# Designing a nanobody against a Streptomyces M41 peptidase

The target is a peptidase family M41 protein from Streptomyces, possibly a single domain of it.

Target sequence: MSLRSTAEHEAAHAVVARHYRVPVHEVWVDPRTLAGRTECAKTSLQQTAVILAAGDLWCRELSALPYEDRACSDLRRFERDHGFQQLWHVEREARRILTQHREAVLGFAARLVREQHIVLTRSRAA

Starting nanobody sequence: EVQLLESGGGLVQPGGSLRLSCAASGRTFSDYSMAWFRQAPGKERELVSEINTGGSTNYADSVKGRFTISRDNSKNTLYLQMNSLKPEDTAVYYCNALGFVGRNFGRYWGQGTLVTVSS

The two are predicted to dock like this:
């Protein structure tokens, strides 16, 4: 796993959220732990499912970077909140959106690697 | 890790029936969401039917009322009963499994079994 791979994962969440006009509040990656996070406003159950599946789908199918088939907290949340019965349909939609916005994912990922923490919509005092 | 092996495909006349089987090897079969997909020549692979770990089922509109998915966790086997077959059902049918193997998320496919519906 690499910082760029984490950044692409988080950027995919953010790009799908923006496609749905769901506000993205902040996105960060941690170069020490290789953890990352994308925080978005609440939205419909369906849009939430597509946003949630986007990170793994991008890394597995659309990224040029090596994929590691490891446990993913997003997929465990997906199972809990939506059920794997929905996964095929949700991933099909995520693929459509991410293919349409490929350059946006790559550009935001590059920015995220450089800046590591991006605040887009402030919802609290800094 | 799971290995999936389909069987039961063949040549059948329109209106006929076939029963496909997918034998799974490995532990944890009961923990997988299972599905049948199919791919006709020159077409994209499509979802035919799925059955989750709790037994809830879903079907593509084109097969509802004609196909029945089922699973037998004691035999580690997934089934697809296909009745009232039509020429447009001609395809390679694939077994699919989704689930966690310990800490890893598994996505597994069988090799496929050919179904030909022709007079």
């Amino acid at each position: 796993m690499s910082l760029r791979s984490t950044a692409e994962h988080e950027a995919a969440h953010a790009v799908v959220a923006r496609h749905y006009r769901v506000p993205v509040h902040e996105v960060w990656v941690d170069p020490r732990t290789l953890a990352g996070r994308t925080e978005c406003a609440k939205t419909s159950l369906q849009q939430t499912a597509v946003i949630l599946a986007a990170g793994d789908l991008w890394c597995r199918e659309l990224s040029a970077l090596p994929y590691e088939d490891r446990a993913c907290s997003d997929l465990r949340r997906f199972e809990r909140d939506h059920g794997f019965q929905q996964l095929w349909h949700v991933e099909r939609e995520a693929r459509r959106i991410l293919t349409q916005h490929r350059e946006a994912v790559l550009g935001f990922a590059a920015r995220l690697v450089r800046e590591q923490h991006i605040v887009l919509t402030r919802s609290r005092a800094a | 890790e799971v290995q999936l092996l389909e069987s039961g495909g063949g040549l059948v006349q329109p209106g006929g029936s076939l029963r496909l089987s997918c034998a799974a090897s490995g532990r944890t079969f009961s923990d997988y969401s299972m599905a049948w997909f199919r791919q006709a020549p020159g077409k994209e692979r499509e979802l035919v039917s799925e059955i989750n770990t709790g037994g809830s089922t879903n079907y593509a509109d084109s097969v509802k009322g004609r196909f029945t998915i089922s699973r037998d966790n004691s035999k580690n086997t997934l089934y697809l009963q296909m009745n009232s077959l039509k020429p447009e059902d001609t395809a390679v049918y694939y077994c699919n499994a989704l689930g966690f193997v310990g800490r890893n998320f598994g996505r597994y496919w069988g090799q496929g079994t050919l179904v030909t519906v022709s007079s």

All structures and binding effects here are computed rather than measured, so they may be mistaken.

## CDR2 and the target's Gln85

What does E50K do in the nanobody's CDR2, with residues numbered sequentially along each chain?

Result: Predicted affinity decreases sharply from that of the starting design. The binder's Glu50 rests against Gln85 on a target helix, whereas the lysine mutant cannot be placed reliably on the target. The reversed charge, the longer side chain or both may be responsible.

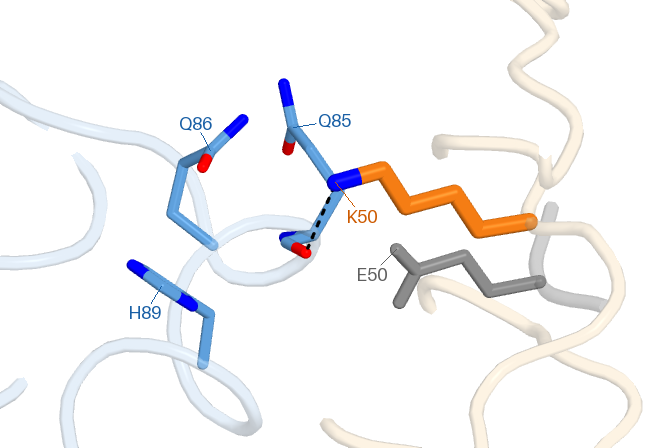
E50K is shown with the old side chain in gray, the new one in orange, and the target's Gln85, Gln86 and His89 in blue. Dashes in these pictures mark polar contacts in a single prediction; some don't hold up in repeat predictions, and the text doesn't count them.

## CDR3 and the helical surface around the target's Phe84

How does the CDR3 edit F105V compare with the starting design?

Result: Predicted affinity decreases. The binder's Phe105 lies on a hydrophobic patch formed by the target's Leu75, Phe84 and Leu87. Valine keeps Leu75 and Phe84 but loses Leu87, probably because it is too short. New packing of binder Phe100 on target Glu79, and of binder Asn104 on target Asp69, does not make up the difference.

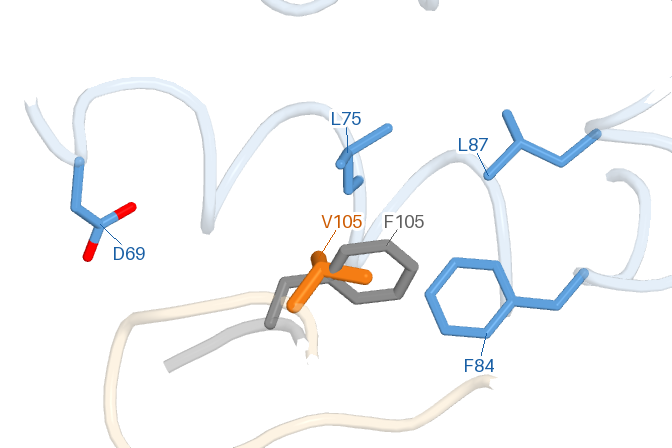
F105V is shown with the target's Asp69, Leu75, Phe84 and Leu87.

What happens when R103F puts an aromatic ring in place of a charge in CDR3?

Result: There is a large decrease in predicted affinity. The binder's Arg103 only grazes the target's Arg76, yet the mutant has no dependable bound structure. So faint a contact does not explain the loss.

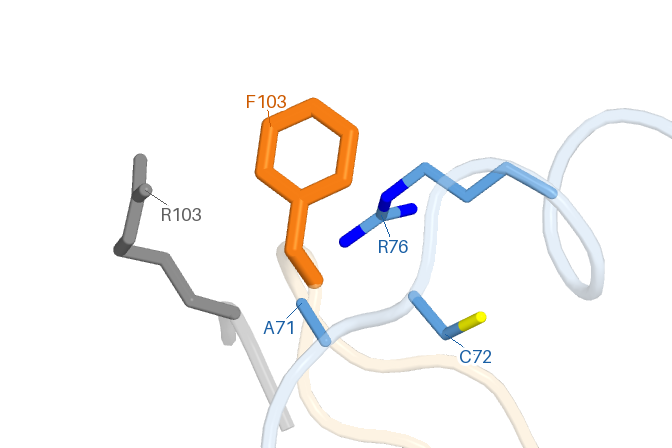
R103F is overlaid on the earlier design's pose beside the target's Ala71, Cys72 and Arg76.

What is the effect of N104D, one position along?

Result: This edit decreases predicted affinity. The binder's Asn104 brushes the target's Asp69 and Arg70, while aspartate brushes Cys72 instead. A negative charge may be unwelcome near Asp69, an acidic loop residue, although these contacts are too marginal to settle the matter.

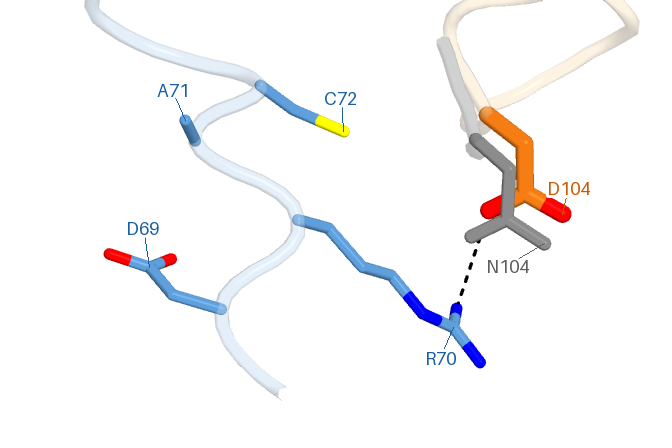
N104D appears with the target's Asp69, Arg70, Ala71 and Cys72.

How does R107M, toward the end of CDR3, fare?

Result: Predicted affinity decreases greatly. The binder's Arg107 forms salt bridges with the target's Asp56 and Glu91, and lies against Arg60 despite their like charges. Methionine is long and flexible but neutral, and the mutant's placement becomes uncertain. Pairing with the acidic residues seems to outweigh any repulsion from Arg60.

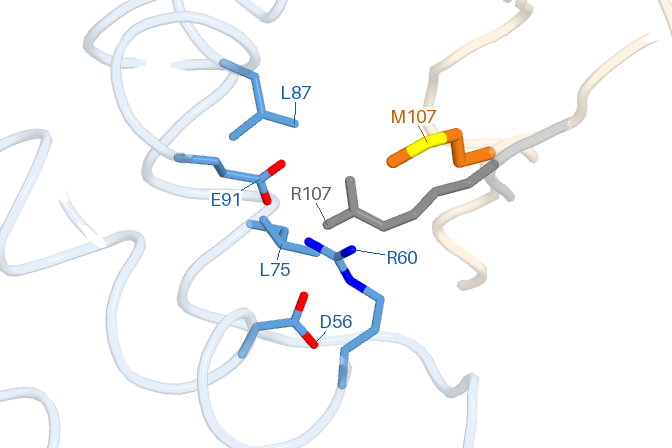
R107M is superimposed on the earlier design's pose among the target's Asp56, Arg60, Leu75, Leu87 and Glu91.

What follows when G99V adds a branched side chain to CDR3?

Result: The mutant shows a steep decrease in predicted affinity. The binder's Gly99 just reaches the target's Phe84, and with valine no convincing complex emerges. There may be no room for a side chain, or the loop may need a backbone shape that glycine adopts most easily.

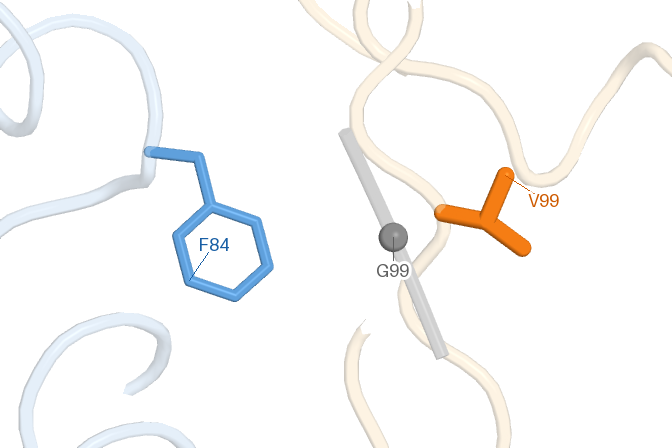
G99V is laid onto the earlier design's pose next to the target's Phe84.

What does tyrosine do at binder position 107, in R107Y?

Result: Predicted affinity decreases by a wide margin. Tyrosine can donate a hydrogen bond, but it cannot reproduce arginine's salt bridges to the target's Asp56 and Glu91, and the mutant has no clear binding mode. Together with the methionine mutant, this suggests that the site calls for a positive charge.

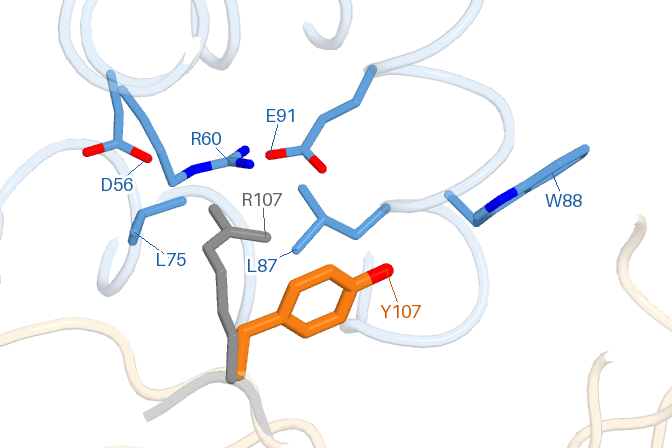
R107Y is overlaid on the earlier design's pose with the target's Asp56, Arg60, Leu75, Leu87, Trp88 and Glu91.

How does CDR3 respond to N104W?

Result: A large decrease in predicted affinity follows. The binder's asparagine skims the target's Asp69 and Arg70, while the tryptophan mutant cannot be positioned with confidence. Since both aspartate and tryptophan do worse, this position may prefer a small, neutral, polar residue.

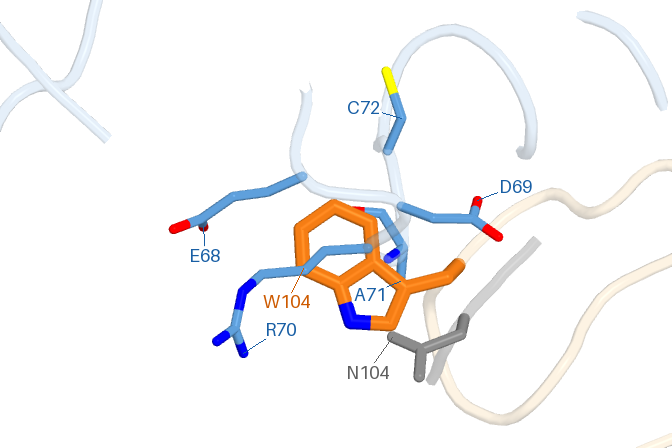
N104W is set on the earlier design's pose beside the target's Glu68, Asp69, Arg70, Ala71 and Cys72.

What does G99S, which adds a small polar side chain to CDR3, do?

Result: Predicted affinity decreases sharply. In place of glycine's light touch on the target's Phe84, there is no trustworthy model of the interface. Serine is smaller and more polar than valine, so the difficulty may lie in having a side chain at all.

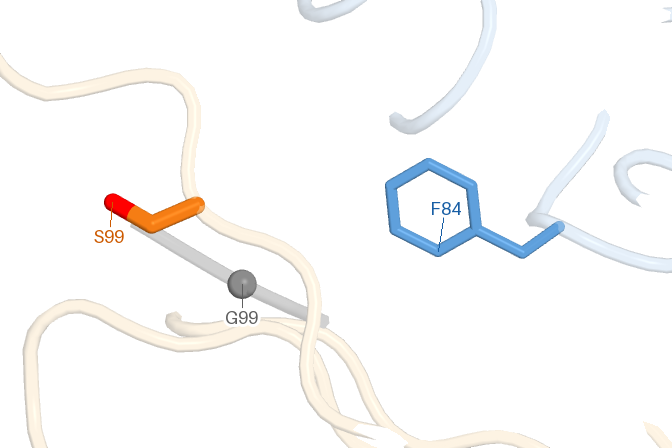
G99S is shown beside the target's Phe84.

And what of an aromatic ring at that position, in G99F?

Result: Here too the decrease in predicted affinity is large. A ring could in principle stack on the target's Phe84, which glycine scarcely meets, but the mutant finds no well-defined placement. This again fits a tight space or a loop that depends on glycine.

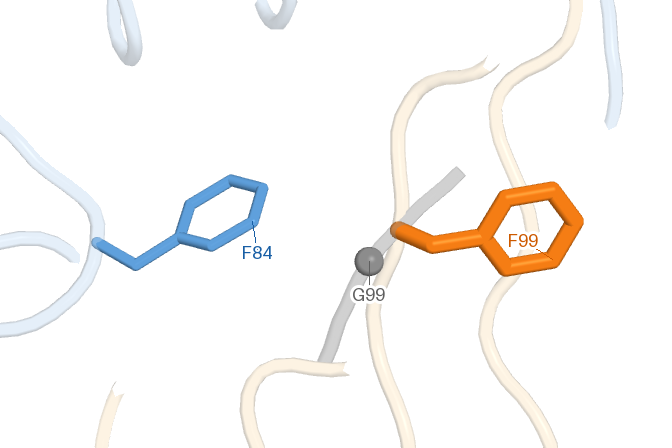
G99F is drawn with the target's Phe84.

What changes when F105Y adds a hydroxyl to a CDR3 ring?

Result: The edit greatly decreases predicted affinity. The binder's Phe105 sits against the target's Leu75, Phe84 and Leu87, but with tyrosine the bound arrangement is unresolved. These nonpolar side chains offer a hydroxyl no hydrogen-bond partner, so burying it is probably costly. The starting design remains the best design so far.

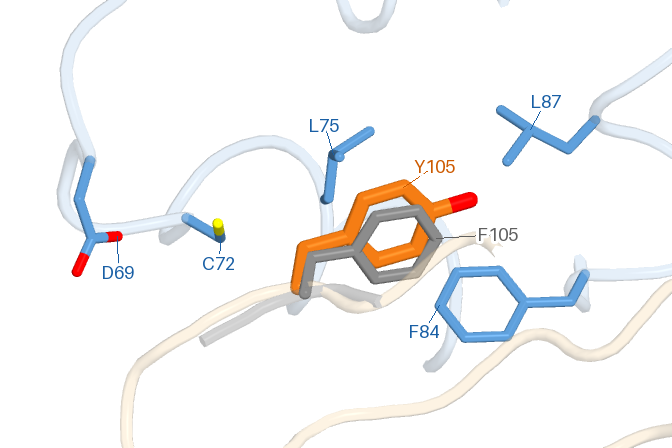
F105Y appears among the target's Asp69, Cys72, Leu75, Phe84 and Leu87.

## The CDRs facing the target's Phe84 and Gln85

What happens when E50D shortens the acidic side chain in CDR2?

Result: Predicted affinity increases. The binder's Glu50 only packs against the target's Gln85, whereas Asp50 keeps that packing and adds a hydrogen bond to it. Removing a methylene group appears to position the carboxylate better for the glutamine. E50D is carried forward in the best design so far.

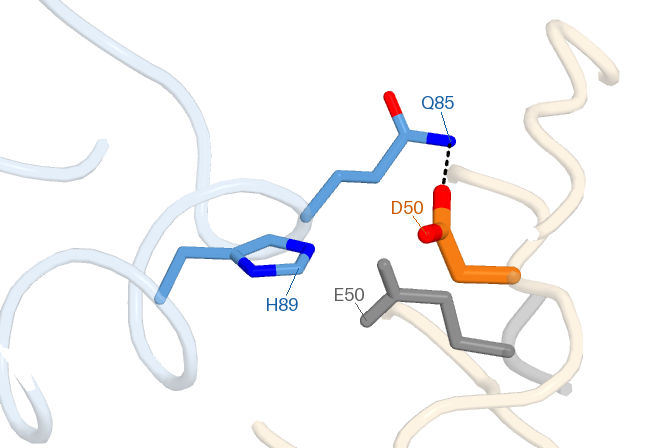
E50D is shown with the target's Gln85 and His89.

With Asp50 in the binder, how does the CDR3 edit G99K fare?

Result: Against the best design so far, predicted affinity decreases steeply. Glycine makes only glancing contact with the target's Phe84, and the lysine mutant yields no reliable complex. A long, charged side chain plausibly meets the same limits of space or loop shape as valine, serine and phenylalanine.

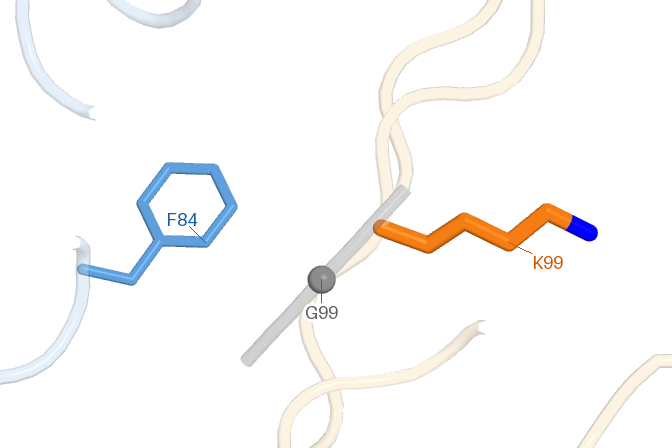
G99K is drawn next to the target's Phe84.

What is the effect of S33V in CDR1?

Result: This mutant brings an increase in predicted affinity. The binder's Ser33 hardly reaches the target's Phe84, while Val33 packs against both Phe84 and Gln85. A branched, nonpolar side chain probably fills the space beside this helix better than serine does. S33V joins E50D in the best design so far.

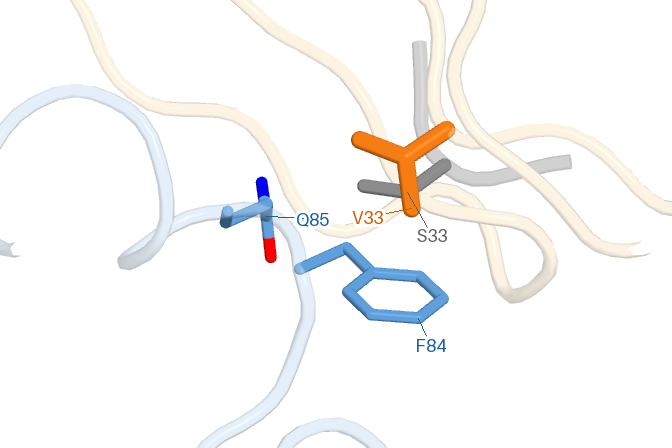
S33V appears with the target's Phe84 and Gln85.

## CDR3 beside the target's Arg76 and Phe84

How does F100L, an exchange of hydrophobic residues in CDR3, compare with the best design so far?

Result: Predicted affinity decreases greatly. The binder's Phe100 nestles against the target's Leu75, Arg76 and Phe84, and the leucine mutant has no secure placement. Hydrophobicity alone seems insufficient, and the broad, flat ring may be needed to span these residues.

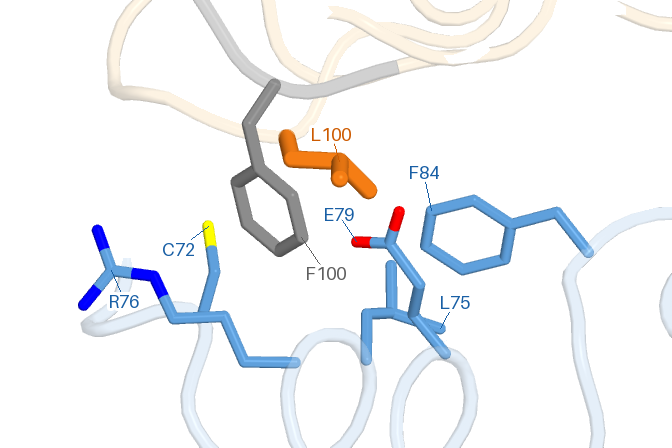
F100L is shown among the target's Cys72, Leu75, Arg76, Glu79 and Phe84.

What does G99S do now that the binder carries Val33 and Asp50?

Result: It again causes a large decrease in predicted affinity. Glycine's faint contact with the target's Phe84 is lost, and Ser99 makes no consistent contact of its own. Elsewhere, the binder's Ala35, Asp50 and Asn96 gain packing on the target's Trp88. This may reflect a shift in how the nanobody sits, and it shows that new contacts need not mean a better design.

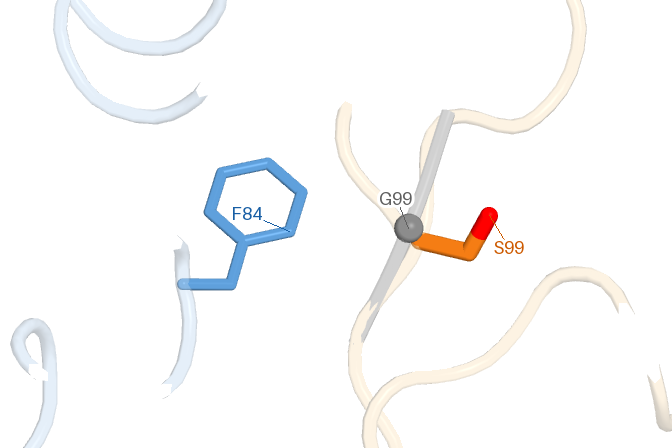
G99S is pictured alongside the target's Phe84.

What happens when R103K exchanges one basic residue for another in CDR3?

Result: Predicted affinity is essentially unchanged, and the edit is not kept. In this background, arginine and lysine both lightly touch the target's Cys72 and Arg76. Given the large loss with phenylalanine, the position may favor a flexible, positively charged side chain, though the contacts do not show why.

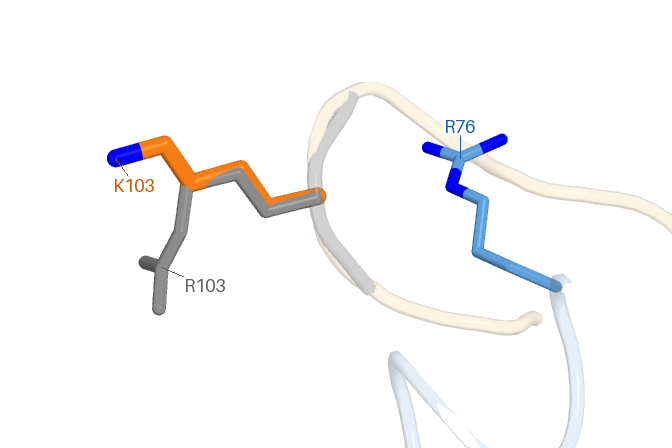
R103K is shown beside the target's Arg76.

## The whole interface

The best design overall carries S33V and E50D. Its predicted affinity is far higher than that of the starting design, and its interface is modelled with confidence.

Final nanobody sequence: EVQLLESGGGLVQPGGSLRLSCAASGRTFSDYVMAWFRQAPGKERELVSDINTGGSTNYADSVKGRFTISRDNSKNTLYLQMNSLKPEDTAVYYCNALGFVGRNFGRYWGQGTLVTVSS

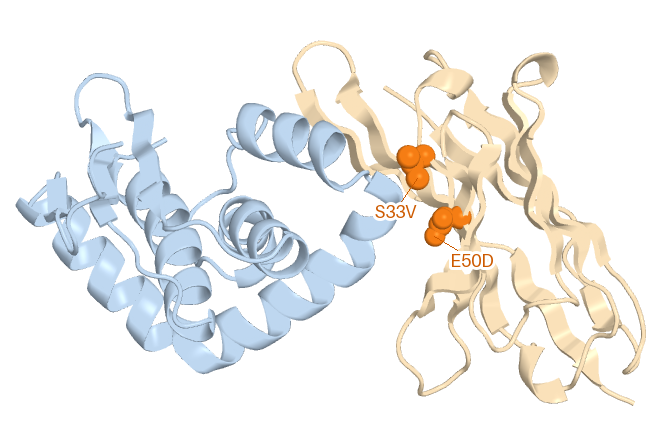
The final complex is shown with the target in pale blue, the binder in pale orange, and the side chains changed by S33V and E50D as orange spheres.

The predictions favor a binder that covers the target's hydrophobic patch of Leu75, Phe84 and Leu87 with phenylalanines at CDR3 positions 100 and 105. They also favor arginine at binder position 107, where its positive charge pairs with the target's Asp56 and Glu91.

Around the target's Gln85, they favor compact side chains on the binder: a nonpolar valine at 33 for packing and a short, acidic aspartate at 50 for hydrogen bonding. In the final model, the binder's Asn52 also hydrogen-bonds to Gln85, and its Ser56 makes a backbone hydrogen bond to the same residue.

The binder's framework contributes too, with Phe37 against the target's Trp88 and Leu47 against Trp88 and His89. In CDR3, Leu98 rests on the target's Leu87, and Gly102 makes a backbone hydrogen bond to the target's Arg76. These binder positions, like 52 and 56, are unedited, so their preferences are unknown.

Light contact does not make a position free to change. The predictions favor keeping the binder's glycine at 99, arginine or lysine at 103, and asparagine at 104. They weigh against lysine at 50, a side chain at 99, leucine at 100, phenylalanine at 103, aspartate or tryptophan at 104, valine or tyrosine at 105, and loss of the positive charge at 107.